The target is shikimate kinase from Schleiferiaceae, possibly a single domain of it, an enzyme that phosphorylates shikimate on the route to aromatic amino acids.

The target's sequence is: MQKKIVLLGYMGSGKTTIGRILANEMKLPFWDLDEVIGQMFGMTVPYMIQKKGEIFFRECEQKALNVVLQNPSYILASGGGTPCYYDNIDVINAHSTSIYFQCSPTTLSQRLLPEKQNRPLIADIEDDFLSEYIAKHLFERMPYYQKAHITIDANGDVESIVSKLLEKLSVHP

The starting minibinder has 67 residues: SLSEEEVKAIRKKLEKRFLKYAQKEFPEIFEGMSEEEAKERAKAMLEFWAKIGNQEYLSEEELKVLQ

The predicted pose of the binder on its target:
């Protein structure tokens, strides 16, 4: 049974929600990387980016990632951009089983619309253009997401995705 | 075995050592802070680093004292 799992995917793909359920089912600790960064460095990620900049944030992110990856067991929900910086995807794949939560831009747009105003990256994008924005952004990130060990269809409901994950992970010792 | 007094002394030394380390490694985090604010930030950071098992800075013995 895999004991070190990192979840990759765009915001709205369900990494945190499904990751918590999966961790409970597998009796593994669960971490959300943005929460780890916030606690590790004493400021939230949005505040860190606003006050100290994205370069500083990505350095903190890399350091926090490396700390988590050295633990004996975990399910880690990474940020949407985490695998795209430094050698993070290579380090993730060397220490853990990576799972890409693949969602269509349509599904992601539908999931993100109710919370759009609370997410700075998309708050100012008109609703009718959100799906197109996501598609372009995914295209840029896809070379990194494609490096995941496992890709799972995350367009469905929570229960179906969890069932697929549990089945897939029990087949990979 | 360690007495309660010995644990407190070790913890106090770790907090002092970590504050100096954190201010050197992450000066941006402490920008504009008073000495007391910096001490409290570093203490919170150290407590969390111990919780997640950060062995790049903390030995196994130090983790046991903090945990």
């Amino acid at each position: 049974m895999q004991k070190k799992i990192v979840l990759l995917g765009y915001m709205g793909s369900g990494k945190t929600t499904i990751g918590r359920i999966l961790a409970n089912e597998m009796k593994l600790p669960f971490w959300d990387l943005d929460e780890v960064i916030g606690q590790m460095f004493g400021m939230t990620v949005p505040y860190m980016i606003q006050k100290k900049g994205e370069i500083f944030f990505r350095e903190c992110e890399q350091k926090a990632l490396n700390v988590v990856l050295q633990n004996p067991s975990y399910i880690l929900a990474s940020g949407g951009g985490t695998p795209c910086y430094y050698d993070n995807i290579d380090v993730i794949n060397a220490h853990s089983t990576s799972i890409y939560f693949q969602c269509s831009p349509t599904t992601l747009s539908q999931r993100l619309l109710p919370e759009k105003q609370n997410r700075p990256l998309i708050a100012d994008i008109e609703d009718d253009f959100l799906s197109e924005y996501i598609a372009k952004h995914l295209f840029e990130r896809m070379p990194y997401y494609q490096k995941a060990h496992i890709t799972i269809d995350a367009n469905g409901d929570v229960e179906s995705i969890v069932s697929k994950l549990l089945e897939k992970l029990s087949v990979h010792p | 075995s360690l007495s309660e007094e010995e644990v407190k002394a070790i913890r106090k030394k770790l907090e002092k050592r970590f504050l100096k380390y954190a201010q050197k490694e992450f000066p941006e985090i402490f920008e504009g802070m008073s000495e007391e604010e910096a001490k409290e930030r570093a203490k919170a950071m150290l407590e969390f680093w111990a919780k997640i098992g950060n062995q790049e800075y903390l030995s196994e013995e130090e983790l046991k004292v903090l945990q």

The site on the target takes in Val36, Gln39, Met40, Phe41, Tyr47, Lys51, Lys52, Lys63 and Val67 in helices, Trp31 in a strand, and Gly42, Met43 and Asn71 in loops. Every structure and binding outcome here is a computational estimate, and none has been measured. Each candidate is built from and compared with the reference, the best design up to that point. Mutations are always in the binder.

## Valine at 52

What does Ile52Val do in the binder's second helix? It is predicted to leave binding about the same. Neither the starting design nor this candidate docks convincingly, so we cannot tie the missing methyl group to any contact. The start remains the reference.

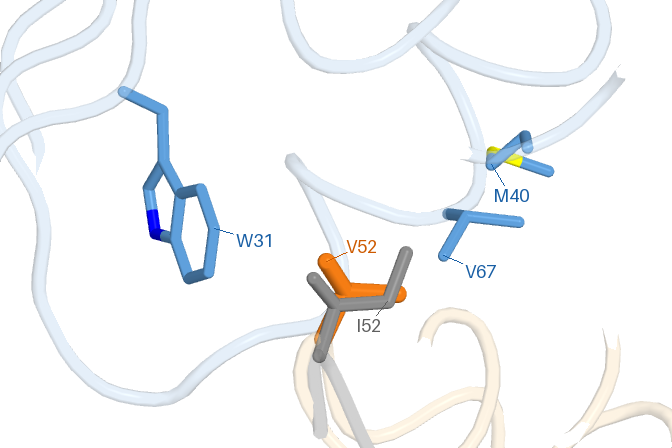
Ile52Val near target Trp31, Met40 and Val67, with the old side chain gray, the new one orange and target residues blue. Each close-up shows one of several predicted models, with close polar atoms joined by dashes; the text counts only contacts that most of the models share.

## The loop and second helix

How does Glu28Ile/Glu31Trp/Arg41Lys/Ile52Met fare? The predicted effect is negative. Two acidic residues in the loop between the first and second helices turn hydrophobic, and two helical side chains change shape. With neither design reliably placed, contacts offer no explanation.

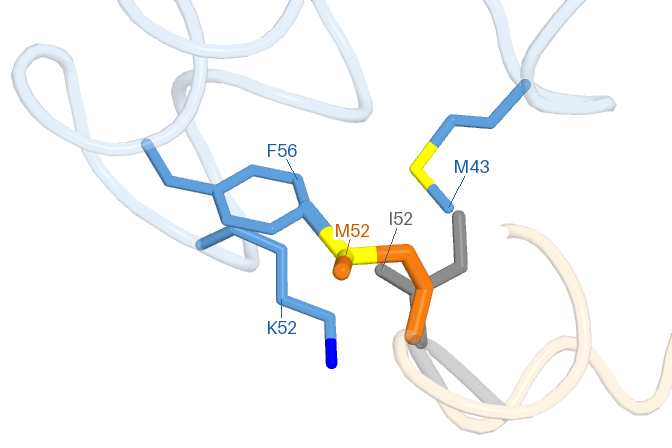
Ile52Met with target Met43, Lys52 and Phe56, the old binder overlaid on the new pose.

## Isoleucine at 26

What if Phe26Ile replaces a ring in that loop with a branched chain? This is predicted to boost binding, and the candidate becomes the reference. A credible complex now emerges, with Ile26 resting against target Phe41. The smaller hydrophobic group may fit beside that ring more easily, though phenylalanine gives us no dependable pose for comparison.

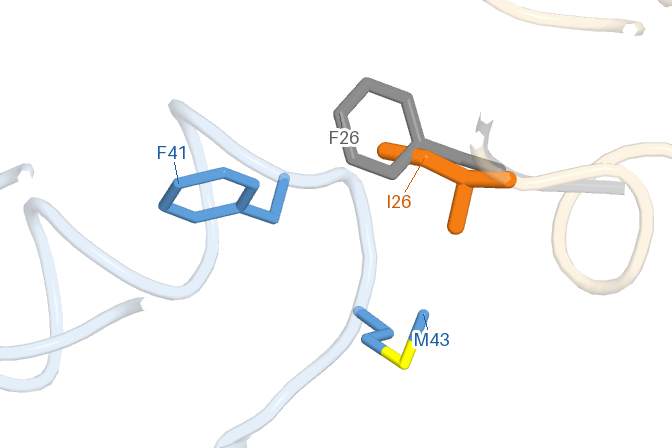
Phe26Ile with target Phe41 and Met43, the old binder overlaid on the new pose.

## Redistributing the rings

Where does Ile26Tyr/Arg41Lys/Met45Trp/Phe48Leu take us? It is expected to reduce affinity, and the docking becomes uncertain. In the reference, Ile26 meets target Phe41, Arg41 hydrogen-bonds to the backbone of target Gly42, Met45 covers target Phe41 and Gly42, and Phe48 lies across target Val36, Gln39 and Met40. The new rings may crowd the surface while leucine covers too little, but we cannot separate these effects.

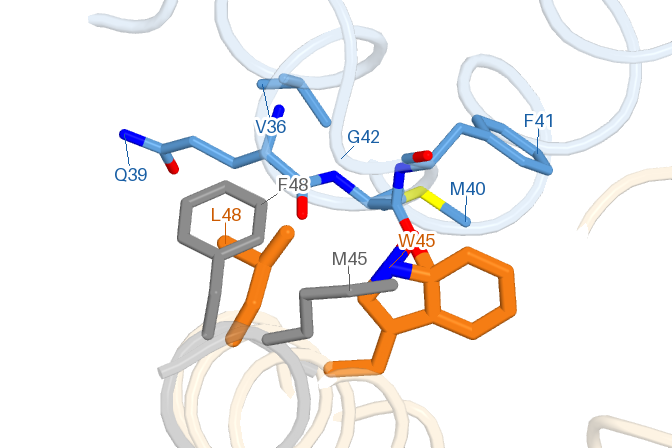
Met45Trp and Phe48Leu beside target Val36, Gln39, Met40, Phe41 and Gly42.

## Leucines and aromatics

And Ile26Tyr/Met45Leu/Phe48Leu/Asn54Phe? It is computed to be strongly unfavorable, with no trustworthy pose. The hydrophobic contacts at 26, 45 and 48 are again altered, along with Asn54, which sits against target Val67 from the loop after the second helix. Nonpolar side chains are evidently not interchangeable here, perhaps because shape matters too.

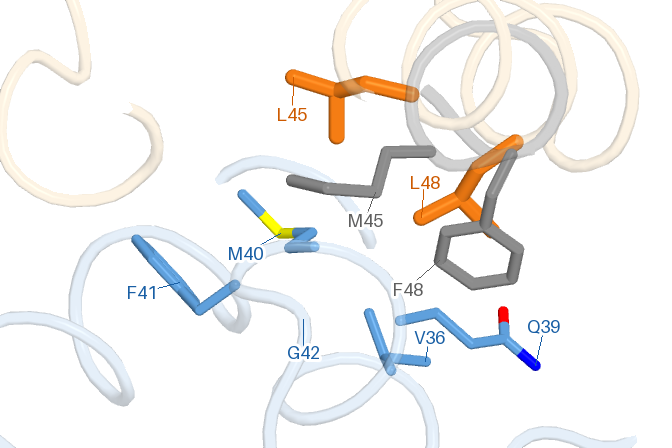
Phe48Leu and Met45Leu beside target Val36, Gln39, Met40, Phe41 and Gly42.

## Phenylalanine at 54

What does Asn54Phe do alone? It is predicted to diminish binding sharply. Asparagine touches target Val67, and a ring might seem a natural partner for valine, yet the binder loses its defined placement. The contacts do not say why, and the result speaks only for this sequence background.

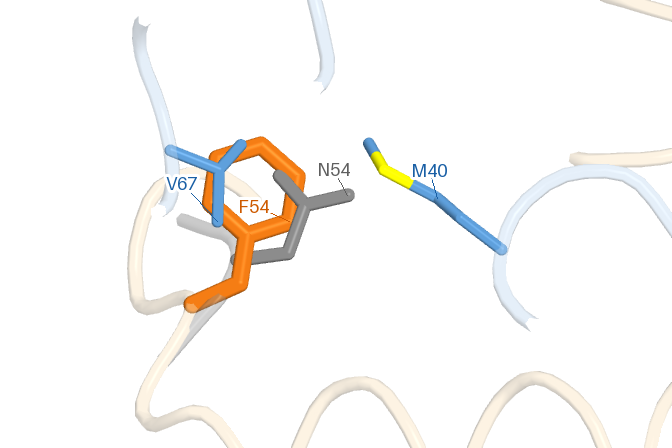
Asn54Phe near target Met40 and Val67.

## Amides and altered branching

How about Glu28Asp/Arg41Gln/Phe48Asn/Ile52Leu? The predicted effect is strongly negative, and no clear pose survives. In the reference, Glu28 forms a salt bridge with target Lys52, while Ile52 nestles against target Trp31 and Val67 and hydrogen-bonds through its backbone to target Asn71. A shorter acid may not reach, glutamine may miss Arg41's hydrogen bond, and asparagine seems a poor cover for Phe48's largely nonpolar patch. No single cause is isolated.

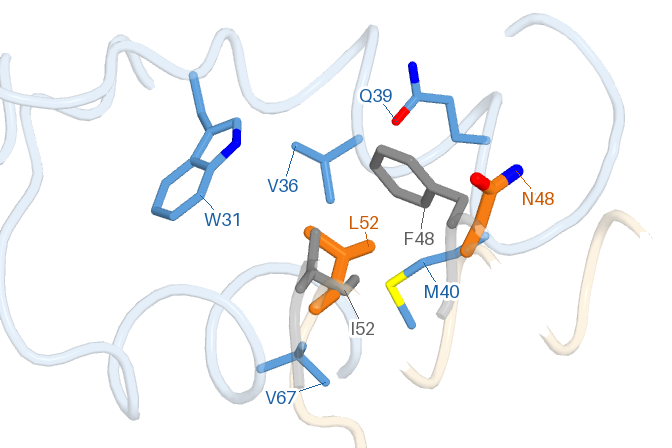
Ile52Leu and Phe48Asn with target Trp31, Val36, Gln39, Met40 and Val67.

## Arginine at 49

What happens when Trp49Arg puts a charge on the second helix? It is expected to enhance affinity, giving a new reference. Both residues lie against target Met40 and hydrogen-bond to its backbone, and Ile26 now also reaches target Phe56. Arginine's flexible stem and hydrogen-bonding tip may do the same job with an easier fit.

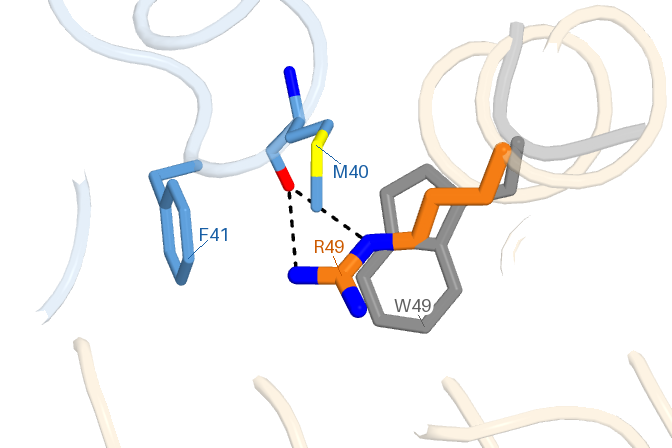
Trp49Arg beside target Met40 and Phe41.

## Around the charged residues

What should we expect from Glu28Ala/Ile29Leu/Arg41Ile/Glu56Asp? A large drop in affinity is predicted, and the placement becomes unreliable. Alanine cannot keep Glu28's salt bridge to target Lys52, nor isoleucine Arg41's hydrogen bond to target Gly42. Aspartate shortens the acid that pairs with target Lys63, and leucine reshapes Ile29's contact with target Gly42 and Met43. The polar losses plausibly add up.

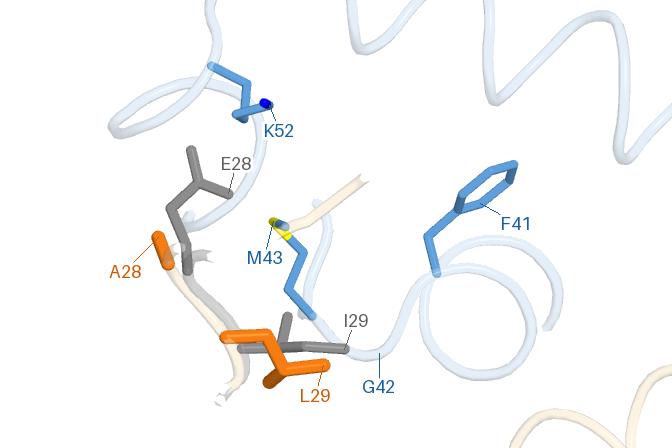
Ile29Leu and Glu28Ala with target Phe41, Gly42, Met43 and Lys52, the candidate overlaid on the earlier pose.

## Positions 29 and 54

What comes of the pair Ile29Ala/Asn54Phe? It is computed to be strongly favorable, and both mutations enter the reference. Ala29 keeps the contact with target Gly42 but gives up Met43. Phe54 extends beyond target Val67 to Met40 and Lys63, whose long side chains offer a ring nonpolar surface. Glu28 gains contact with target Lys51 and Glu31 a hydrogen bond to target Tyr47, while Ile26 leaves target Phe56.

Recall that Asn54Phe alone was unfavorable. The smaller residue at 29 may let the binder settle so that the ring fits, but Arg49 has also arrived since then, so neither new mutation can take sole credit.

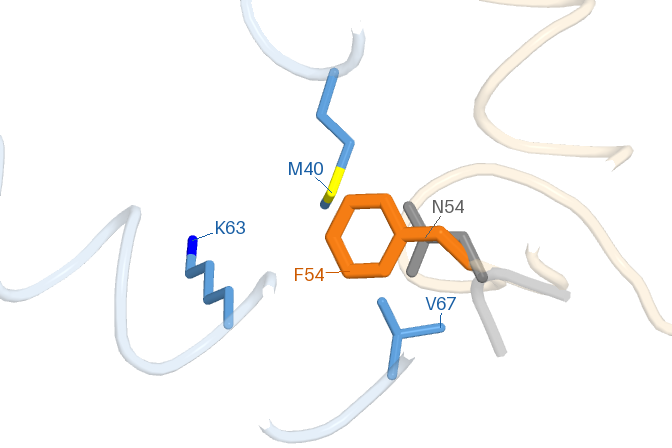
Asn54Phe with target Met40, Lys63 and Val67.

## Leucine at 33

Does Met33Leu matter? The predicted effect is essentially neutral, and the reference stays. Neither side chain at this loop position makes lasting contact with the target, which fits the lack of change.

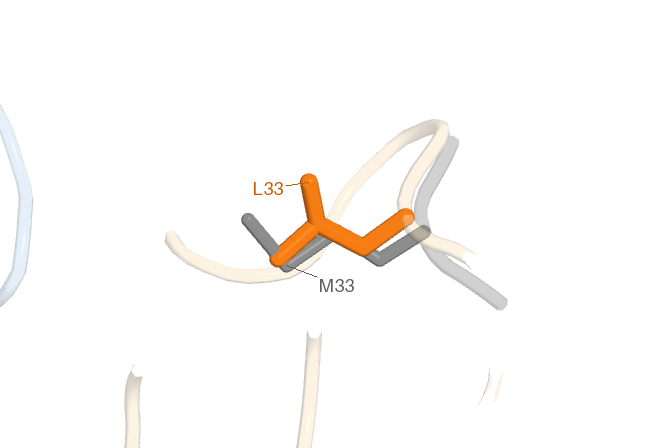
Met33Leu, with no target residue close enough to draw.

## Sizes and charges

How does Glu31Asp/Phe48Tyr/Phe54Val/Glu56Arg compare? It is predicted to diminish binding greatly. Asp31 keeps the hydrogen bond to target Tyr47 but loses the salt bridge to target Lys51, while Tyr48 retains phenylalanine's partners. Val54 no longer holds target Met40, Lys63 or Val67, and Arg56 puts a positive charge where an acid paired with target Lys63. Elsewhere, Glu28 picks up target Met43 and Arg41 stops nestling against target Gly42. The lost ring contacts and salt bridges are the likeliest costs.

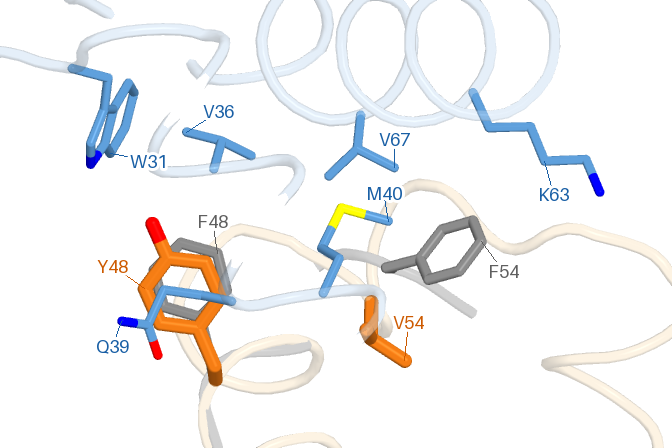
Phe48Tyr and Phe54Val with target Trp31, Val36, Gln39, Met40, Lys63 and Val67.

## Threonine at 29

What about Ala29Thr? It is expected to reduce affinity markedly, and the pose is no longer dependable. Alanine's methyl sits against target Gly42, where a branched, polar group may fit poorly. Size alone cannot be the whole answer, since the larger isoleucine docked in earlier references.

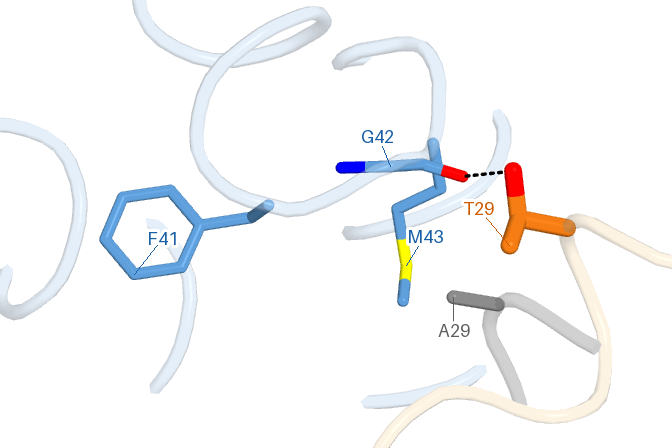
Ala29Thr near target Phe41, Gly42 and Met43.

## Prolines in the loop

What does Ile26Pro/Glu28Pro bring? The predicted effect is heavily negative, with the docking left unresolved. The pair removes the isoleucine against target Phe41 and the glutamate that touches target Lys51 and pairs with target Lys52. Proline also restricts the backbone, so the loop may change shape.

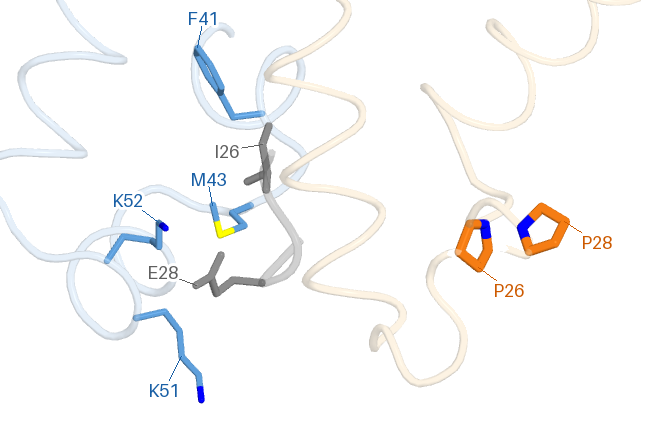
Glu28Pro and Ile26Pro with target Phe41, Met43, Lys51 and Lys52, the candidate overlaid on the earlier pose.

## The first helix and the loops

How does Glu15Gln/Met33Leu/Gln55Lys/Tyr57Pro turn out? It is predicted to boost binding, and all four mutations are carried forward. None of these positions touches the target steadily before or after, and Arg41 even loses its hydrogen bond to target Gly42, so contacts do not explain the gain. Met33Leu was neutral alone; an indirect effect of the set on shape or charge is possible.

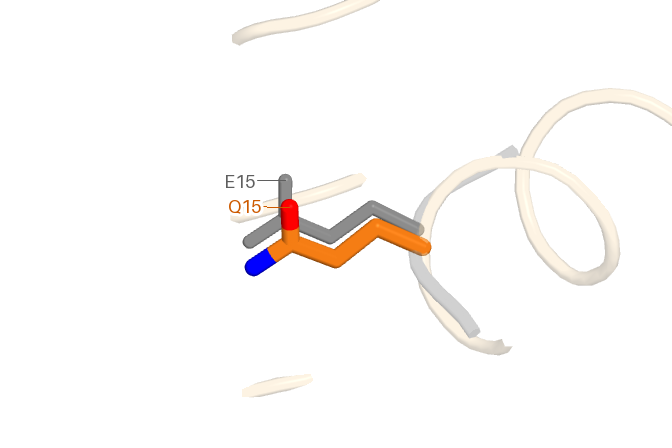
Glu15Gln, with no target residue close enough to draw.

## Tyrosine at 41

What follows from Arg41Tyr? It is computed to be very unfavorable, leaving no convincing complex. Arginine lies against target Gly42, now without the hydrogen bond. A rigid ring may be unable to follow that surface, or the positive charge may matter.

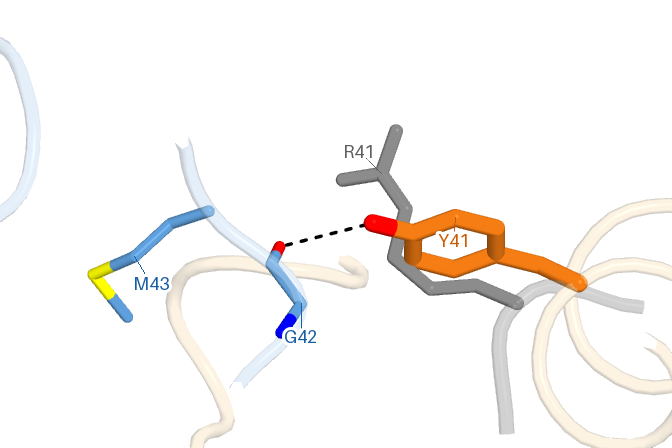
Arg41Tyr near target Gly42 and Met43.

## Tyrosines, glutamine and methionine

Where does Glu28Tyr/Met45Gln/Phe48Met/Ile52Tyr leave us? Affinity is expected to fall steeply, and the binder has no settled position. Glu28's charge pairing with target Lys52 is removed, a polar amide replaces Met45 at target Phe41, and Phe48 loses its ring. Tyrosine may also be too bulky where Ile52 fits among target Trp31, Met40 and Val67. Any of these could contribute.

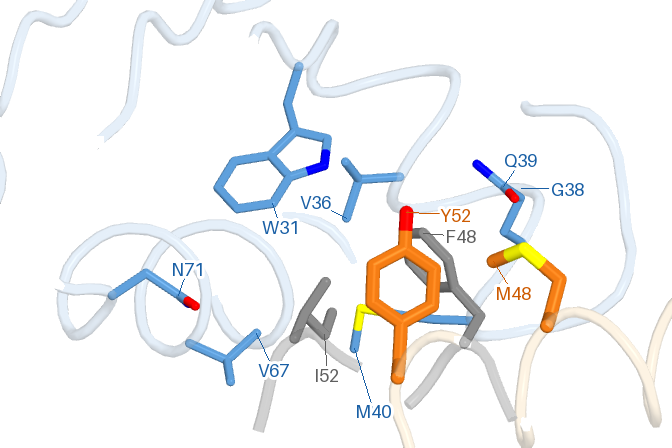
Ile52Tyr and Phe48Met with target Trp31, Val36, Gly38, Gln39, Met40, Val67 and Asn71, the candidate overlaid on the earlier pose.

## Tyrosine at 45

And Met45Tyr by itself? The predicted effect is strongly negative, again without a reliable pose. Methionine's slender, flexible chain lies over target Phe41 and Gly42. Tryptophan, leucine and glutamine also appeared here in unfavorable candidates, though alongside other mutations, which suggests that both shape and nonpolar character count.

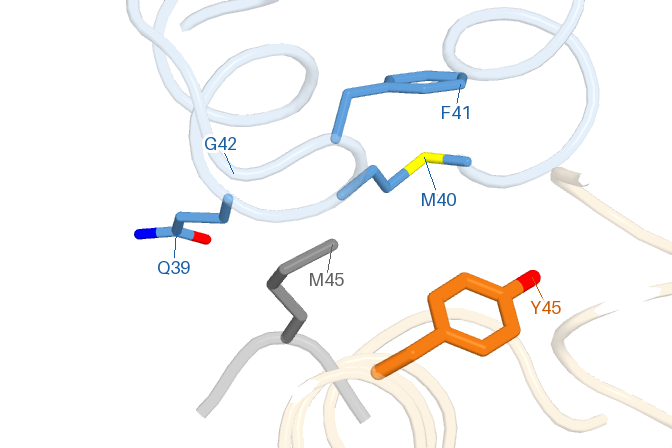
Met45Tyr beside target Gln39, Met40, Phe41 and Gly42.

## What the target wants

The best design carries Glu15Gln/Phe26Ile/Ile29Ala/Met33Leu/Trp49Arg/Asn54Phe/Gln55Lys/Tyr57Pro. It is predicted to bind far better than the start, with a confidently modelled interface.

Its sequence is: SLSEEEVKAIRKKLQKRFLKYAQKEIPEAFEGLSEEEAKERAKAMLEFRAKIGFKEPLSEEELKVLQ

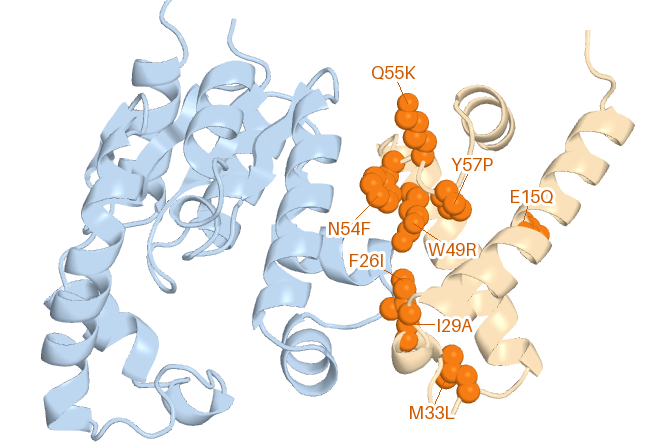
The final complex, with the target pale blue, the binder pale orange and side chains that differ from the start as orange spheres.

The predictions favor a closely fitted hydrophobic center. Binder Phe48, Ile52 and Phe54 gather around target Met40, extending to Val36, Trp31 and Val67, while Arg49 supplies both packing and a hydrogen bond to Met40's backbone. The ring at 54 is favored only as tested with Ala29 and Arg49. Around target Phe41 and Gly42, the preferred binder residues are a branched Ile26, a small Ala29, and flexible Met45 and Arg41.

At the rim, the predictions favor long acids: binder Glu28 for target Lys52, Glu31 for target Lys51 and Tyr47, and Glu56 for target Lys63. They argue against tyrosine at 41 or 45, phenylalanine at 26 and threonine at 29. With less certainty, because the mutations came in groups, they also discourage prolines at 26 and 28, losing the rings at 48 and 54, and shortening, removing or reversing those acids.